Antibody Fv design against a Eubacteriales acyl carrier protein

Target, acyl carrier protein from Eubacteriales: MTIENIKKILADQLYIDINDISEDSDIIDDLGADSLDIAELIMSVEEEYGIIVTDERLMGIRTIGQLTDLLNETV

Starting Fv, with heavy chain (HC) and light chain (LC) each numbered sequentially: VH: EVQLQESGPSLVKPSQTLSLTCSVTGVRIGILEYNWIRKFPGNKFEYMGYIDNDGSTSYNPSLKSRISFTRDTSKNQFYLKLNSVTTEDTATYYCAIGDLRIWGAGTTVTVSS VL: DVVMTQSPVSLPVSLGDQASISCRSSQSLVDSNGKNYVHWFLQKPGQSPKLLIYKRRPRRSGVPDRFSGSGSGTDFTFKISRVEAEDLGVYFCFQSVKSPGTFGGGTKLEIK

All structures and binding outcomes here were computed, not measured.

LC N33K: predicted binding held about steady versus the starting design. In CDR-L1, N33 had hydrogen-bonded to target D29. Lysine could in principle pair with that carboxylate, but the variant could not be placed reliably on the target. The starting design remained the baseline.

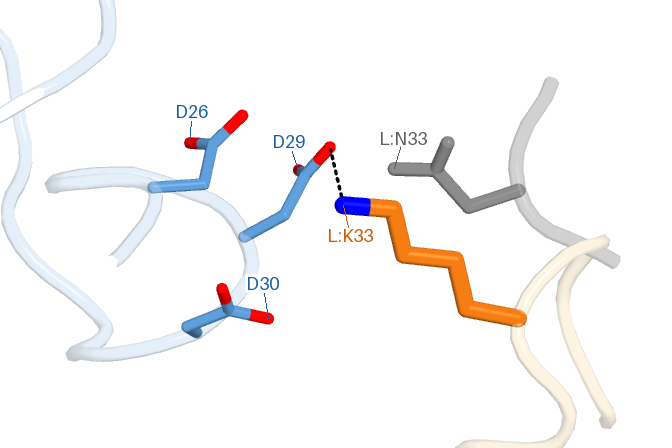
LC N33K near target D26, D29 and D30, with the old side chain gray, the new one orange and target residues blue. The close-ups each come from a single predicted structure, whose polar contacts are dashed; only those that persist from model to model count as bonds in the text.

Computational scoring of HC I31L with HC N53Q placed the variant above the baseline. In CDR-H1, I31 had rested against target A39 and L58, whereas leucine reached A39, I42 and M43, a nonpolar face of one helix. Q53 in CDR-H2 kept the contact with target M59, and HC D99 gained hydrogen bonds to target S35. Leucine's branching may fit this helix better, though neither change was tested alone. Both were carried forward.

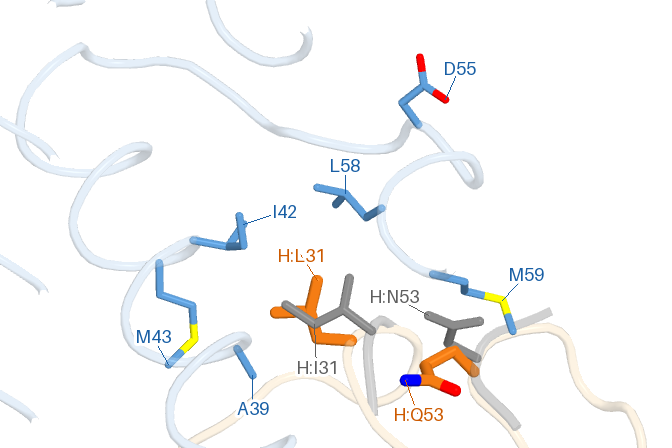
HC I31L and HC N53Q with target A39, I42, M43, L58 and M59.

Introduced into the baseline, HC S56D and LC R59A produced a predicted gain in binding. HC position 56, in CDR-H2, had no lasting contact before or after, and the alanine in CDR-L2 gave up a salt bridge to target D34. Elsewhere, HC D99 added a hydrogen bond to target S35, HC R101 settled against target D34, and LC R57 bonded to the backbone of target I28. The benefit may therefore have come indirectly, through these residues. This variant became the baseline.

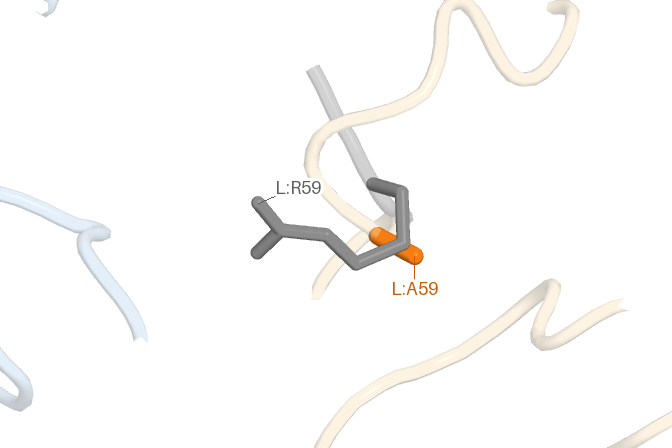
LC R59A, with the old binder laid onto the new pose and no target residue close enough to draw.

The binder was changed by HC Q53Y and LC R60N. What followed for predicted binding was severe impairment. Q53 had touched target M59, while R60 in CDR-L2 had lain against target L14 and formed a salt bridge with D37. The variant had no dependable pose. Loss of the charge pair or the bulk of tyrosine could have been responsible, and both changes were dropped.

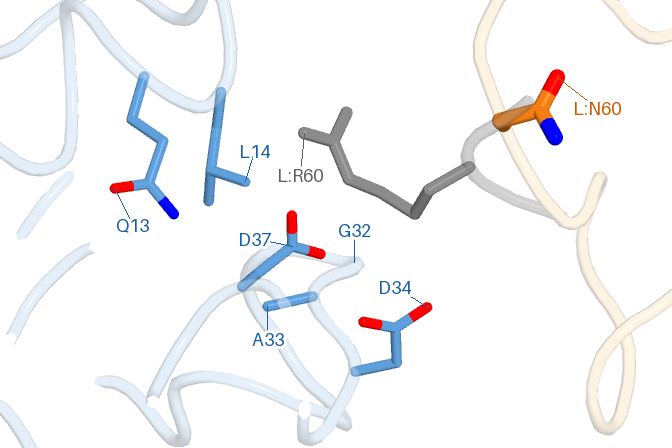
LC R60N laid onto the earlier design's pose, near target L14, D34 and D37.

Model output for HC R101K: greatly impaired binding. This CDR-H3 arginine had bridged target D34 and D37 while lying against L36, and the lysine variant could not be positioned with confidence. Charge alone was apparently insufficient, perhaps because arginine's broad guanidinium group can engage neighboring carboxylates more readily than lysine's single amine. R101 stayed.

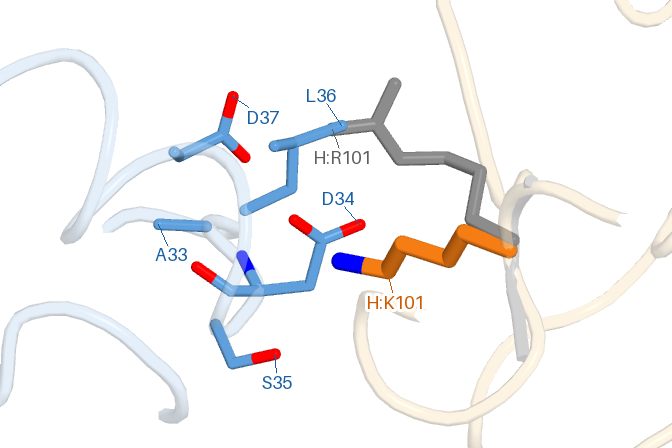
HC R101K laid onto the earlier design's pose, beside target D34, L36 and D37.

HC D52E: predicted binding improved over the baseline. Both acids at this CDR-H2 position lay against target M59, and the only other difference was that HC L32 lost contact with target S35. The contacts did not explain the gain. E52 was carried forward.

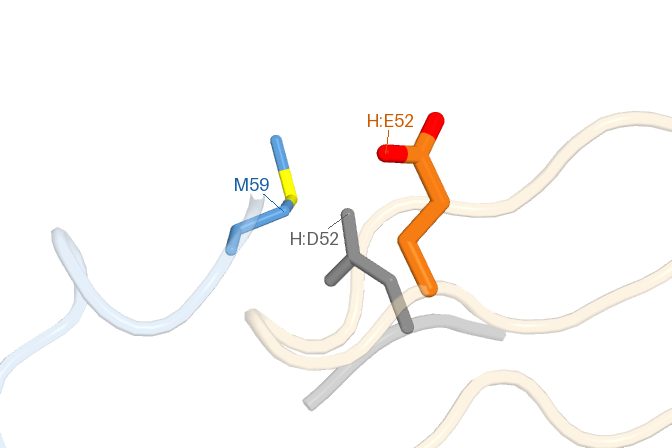
HC D52E beside target M59.

Computational scoring of LC N33K with LC K35N placed the variant far below the baseline. Both CDR-L1 residues had only grazed target D29. Afterwards K33 lay against it and N35 had no persistent contact. LC Y54 and LC R57 also lost their hold on target I28, suggesting a disturbance to the neighboring light-chain contacts. The pair was discarded.

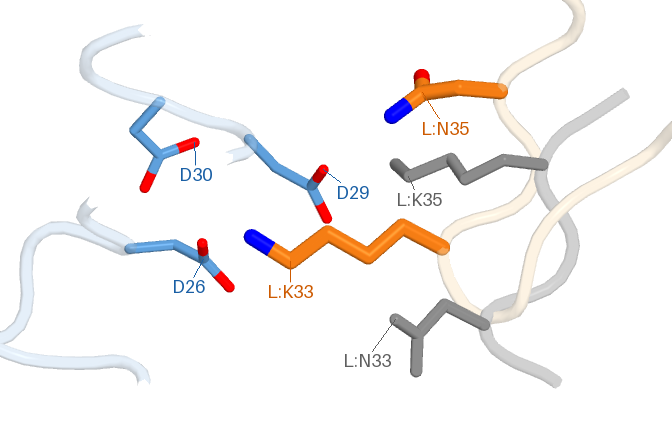
LC N33K and LC K35N near target D26, D29 and D30.

Introduced into the baseline alone, LC K35N produced a predicted loss in binding, though a smaller one than the pair had. Like the lysine, asparagine only brushed target D29. LC Y54 again left target I28, and LC R57 lost its hydrogen bond to the backbone of target A33. K35 may support these neighbors or supply useful positive charge near an acidic surface, and it was retained.

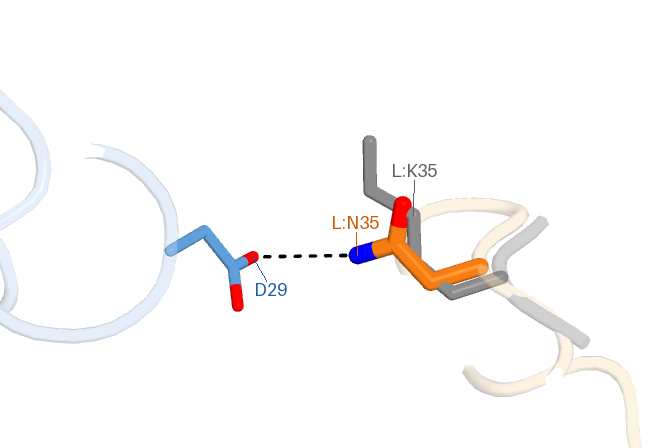
LC K35N beside target D29.

The binder was changed by HC R28V and HC D99Y. What followed in the prediction was a steep fall in binding. R28 in CDR-H1 had formed a salt bridge with target E46 and a hydrogen bond to the V53 backbone. D99 in CDR-H3 had bonded to both the side chain and backbone of target S35. No credible pose emerged. Valine cannot replace the salt bridge and tyrosine is much bulkier than aspartate, so either could have done the damage. Neither was kept.

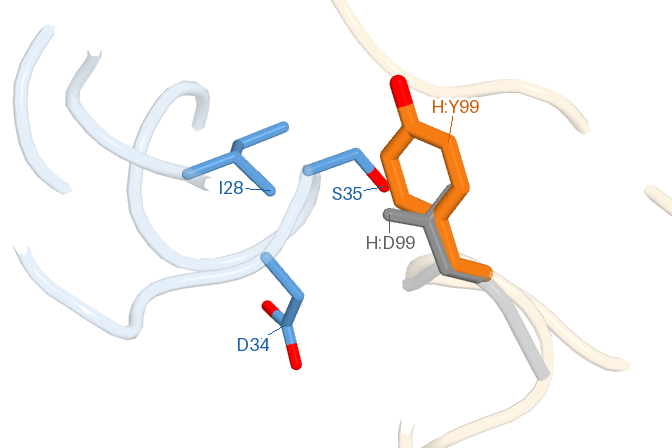
HC D99Y laid onto the earlier design's pose, near target I28, D34 and S35.

Model output for HC D99E with LC R57K: much weaker binding. Glutamate kept its side-chain bonds to target S35, but lost the bond made by its own backbone and brought negative charge close to target D34. In CDR-L2, R57 had bonded to the backbone of target I28 and A33 and lain against G32, whereas lysine made no stable contact. Both substitutions preserved charge, which suggested that length and hydrogen-bonding geometry mattered at one or both sites. The baseline was unchanged.

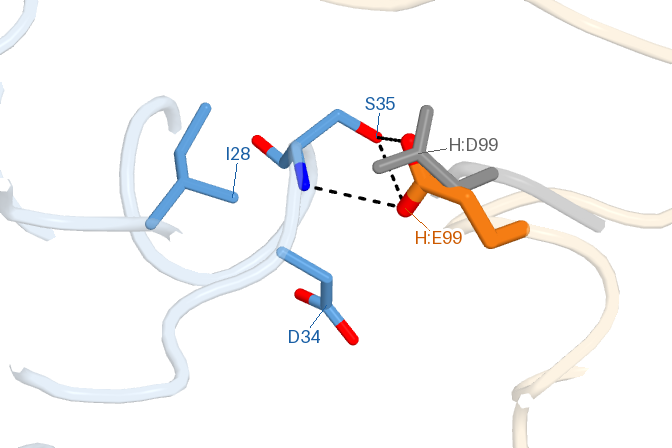
HC D99E with target I28, D34 and S35.

HC E52D with HC D54N: predicted binding improved over the baseline. Position 52 returned to aspartate and still touched target M59. Also in CDR-H2, D54 had contacted target E56 and M59, while N54 contacted only E56. Since glutamate had earlier been favored at 52, the likelier source of the gain was removal of a negative charge beside target E56, although that change was not isolated. Both were adopted.

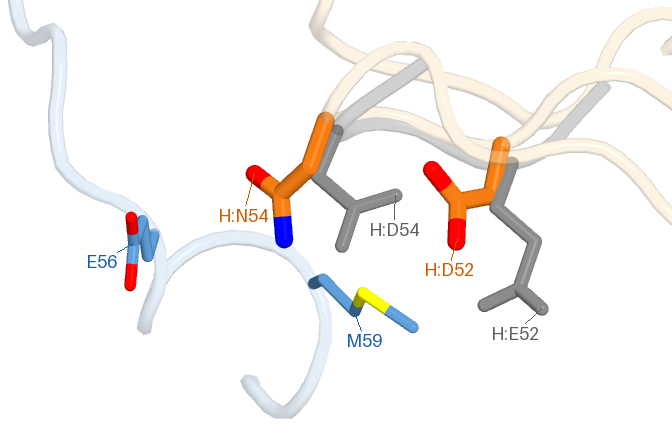
HC E52D and HC D54N with target E56 and M59.

Computational scoring of HC Y34L placed it above the baseline. Neither residue at this CDR-H1 position made sustained contact with the target, and nearby HC L32 lost its contact with target S35. An effect on the loop's shape was possible, but the contacts offered no explanation. L34 joined the baseline.

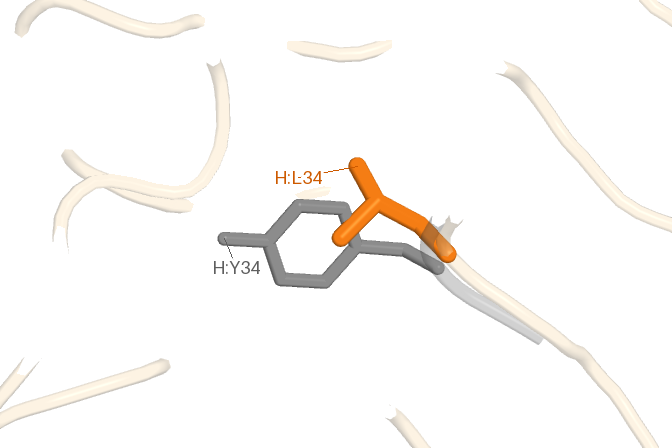
HC Y34L, with no target residue close enough to draw.

Introduced into the baseline, HC Q53S and LC Y54K produced a large predicted loss in binding. The short serine scarcely reached target M59. Framework residue Y54 had lain against target I28 and D34, and lysine traded this for a salt bridge to D34. The binder shifted, taking HC L31 off target A39 and I42 and HC V2 off target L36. The new charge pairing apparently did not make up for the lost nonpolar contact, and the variant was set aside.

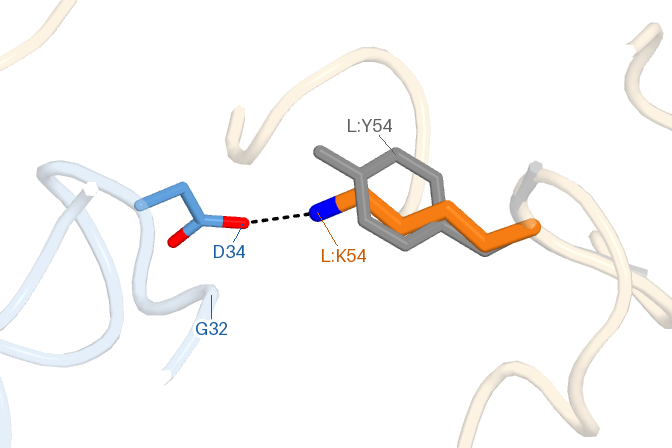
LC Y54K near target G32 and D34, with the old binder laid onto the new pose.

The binder was changed by HC D99Q. What followed for modelled binding was severe impairment. Glutamine leaned on target D34 and made none of aspartate's hydrogen bonds to S35. HC V27 and HC L31 also lost target M43, and HC V2 lost target L36. This single change suggested that the short carboxylate, bonded at the start of the target helix, helped hold the heavy chain in register. D99 stayed.

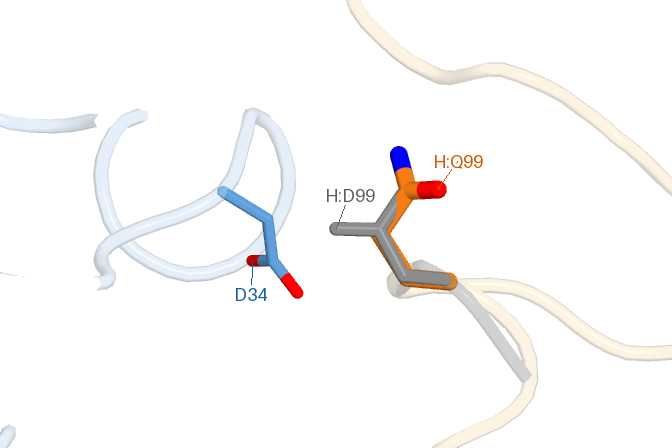
HC D99Q beside target D34, with the old binder laid onto the new pose.

Model output for HC N54D with HC I102L: impaired binding. N54 had hydrogen-bonded to the backbone of target E56. Aspartate lost that bond and put like charges together, although it touched target M59. In CDR-H3, I102 had sat against target L36, which leucine hardly reached, and HC V2 also lost L36. Either change could account for the decline, which came despite a new salt bridge from LC K35 to target D29. Neither was retained.

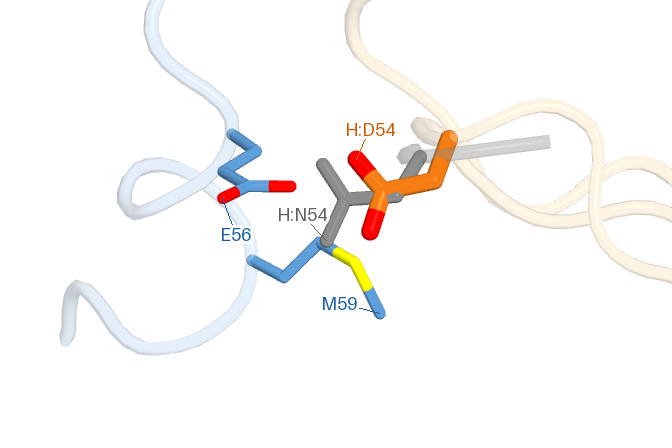
HC N54D with target E56 and M59.

HC L31I with HC D99L: predicted binding deteriorated sharply versus the baseline. Isoleucine kept target A39 but left I42 and M43 for S35, I38, D55 and L58. L99, whose side chain cannot hydrogen-bond, lost the links to target S35 and rested on D34. The binder shifted, and HC V27 lost target M43. Given the result for D99Q, losing the aspartate may have been enough by itself. Both changes were discarded.

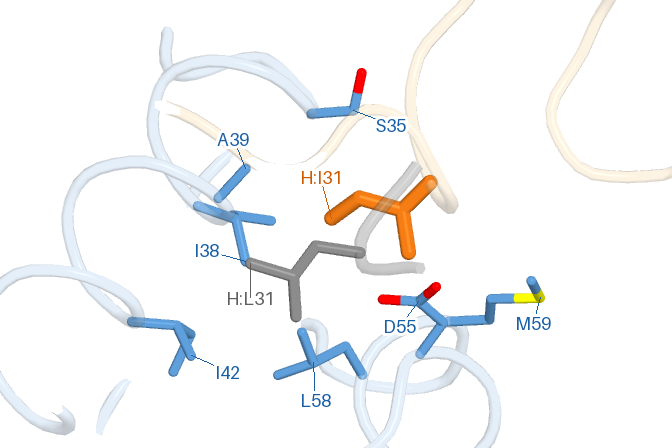
HC L31I with target S35, I38, A39, I42, D55 and L58.

Computational scoring of HC L31D placed it far below the baseline. Leucine had covered target A39, I42 and M43, and the aspartate variant yielded no trustworthy pose. Placing a carboxylate against this nonpolar patch would probably cost it its water without offering a polar partner. L31 was kept.

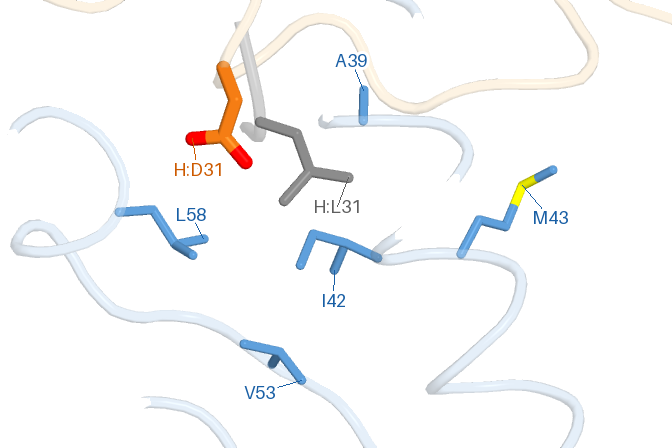
HC L31D laid onto the earlier design's pose, near target A39, I42 and M43.

The best design overall was the baseline established by HC Y34L. It differed from the start by HC I31L, Y34L, N53Q, D54N and S56D and by LC R59A. It was predicted to bind far better than the start, and its interface was modelled with confidence.

Final sequences: VH: EVQLQESGPSLVKPSQTLSLTCSVTGVRIGLLELNWIRKFPGNKFEYMGYIDQNGDTSYNPSLKSRISFTRDTSKNQFYLKLNSVTTEDTATYYCAIGDLRIWGAGTTVTVSS VL: DVVMTQSPVSLPVSLGDQASISCRSSQSLVDSNGKNYVHWFLQKPGQSPKLLIYKRRPARSGVPDRFSGSGSGTDFTFKISRVEAEDLGVYFCFQSVKSPGTFGGGTKLEIK

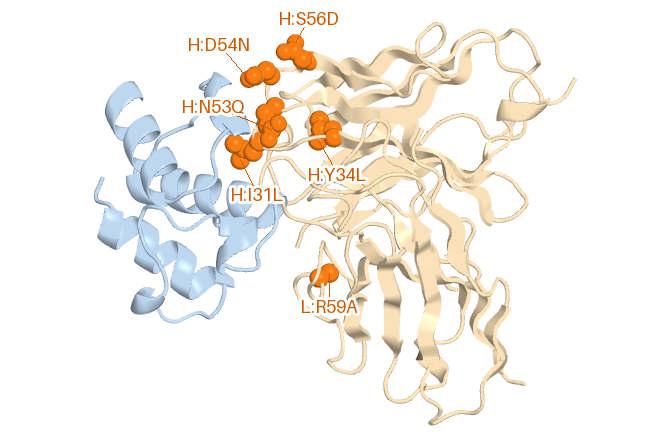
The final complex, with the target pale blue, the binder pale orange and side chains that differ from the start as orange spheres.

Overall, the predictions favored a binder that combined nonpolar cover of one target helix with precise polar contacts around its start. Target L36, A39, I42 and M43 were met by aliphatic side chains at HC V2, V27, L31, L32 and I102. The best-supported polar requirements, each tested by a single change, were aspartate at HC 99 for target S35 and arginine at HC 101 for target D34 and D37.

Around this core, the favored design used arginines at HC 28 for target E46, LC 60 for target D37 and LC 57 for the target backbone at I28 and A33. It also had tyrosine at LC 54 against target I28, glutamine at HC 53 against target M59 and neutral asparagine at HC 54 beside target E56. These were changed only in pairs, so their individual importance was less certain. Lysine was favored over asparagine at LC 35, near target D29.

The predictions argued against charge at HC 31, replacing HC D99, swapping HC R101 for lysine and, more tentatively, placing an acid beside target E56. Salt bridges were not sufficient in themselves, since the variant that removed LC R59 gained in predicted binding and the one that introduced LC K54 lost heavily.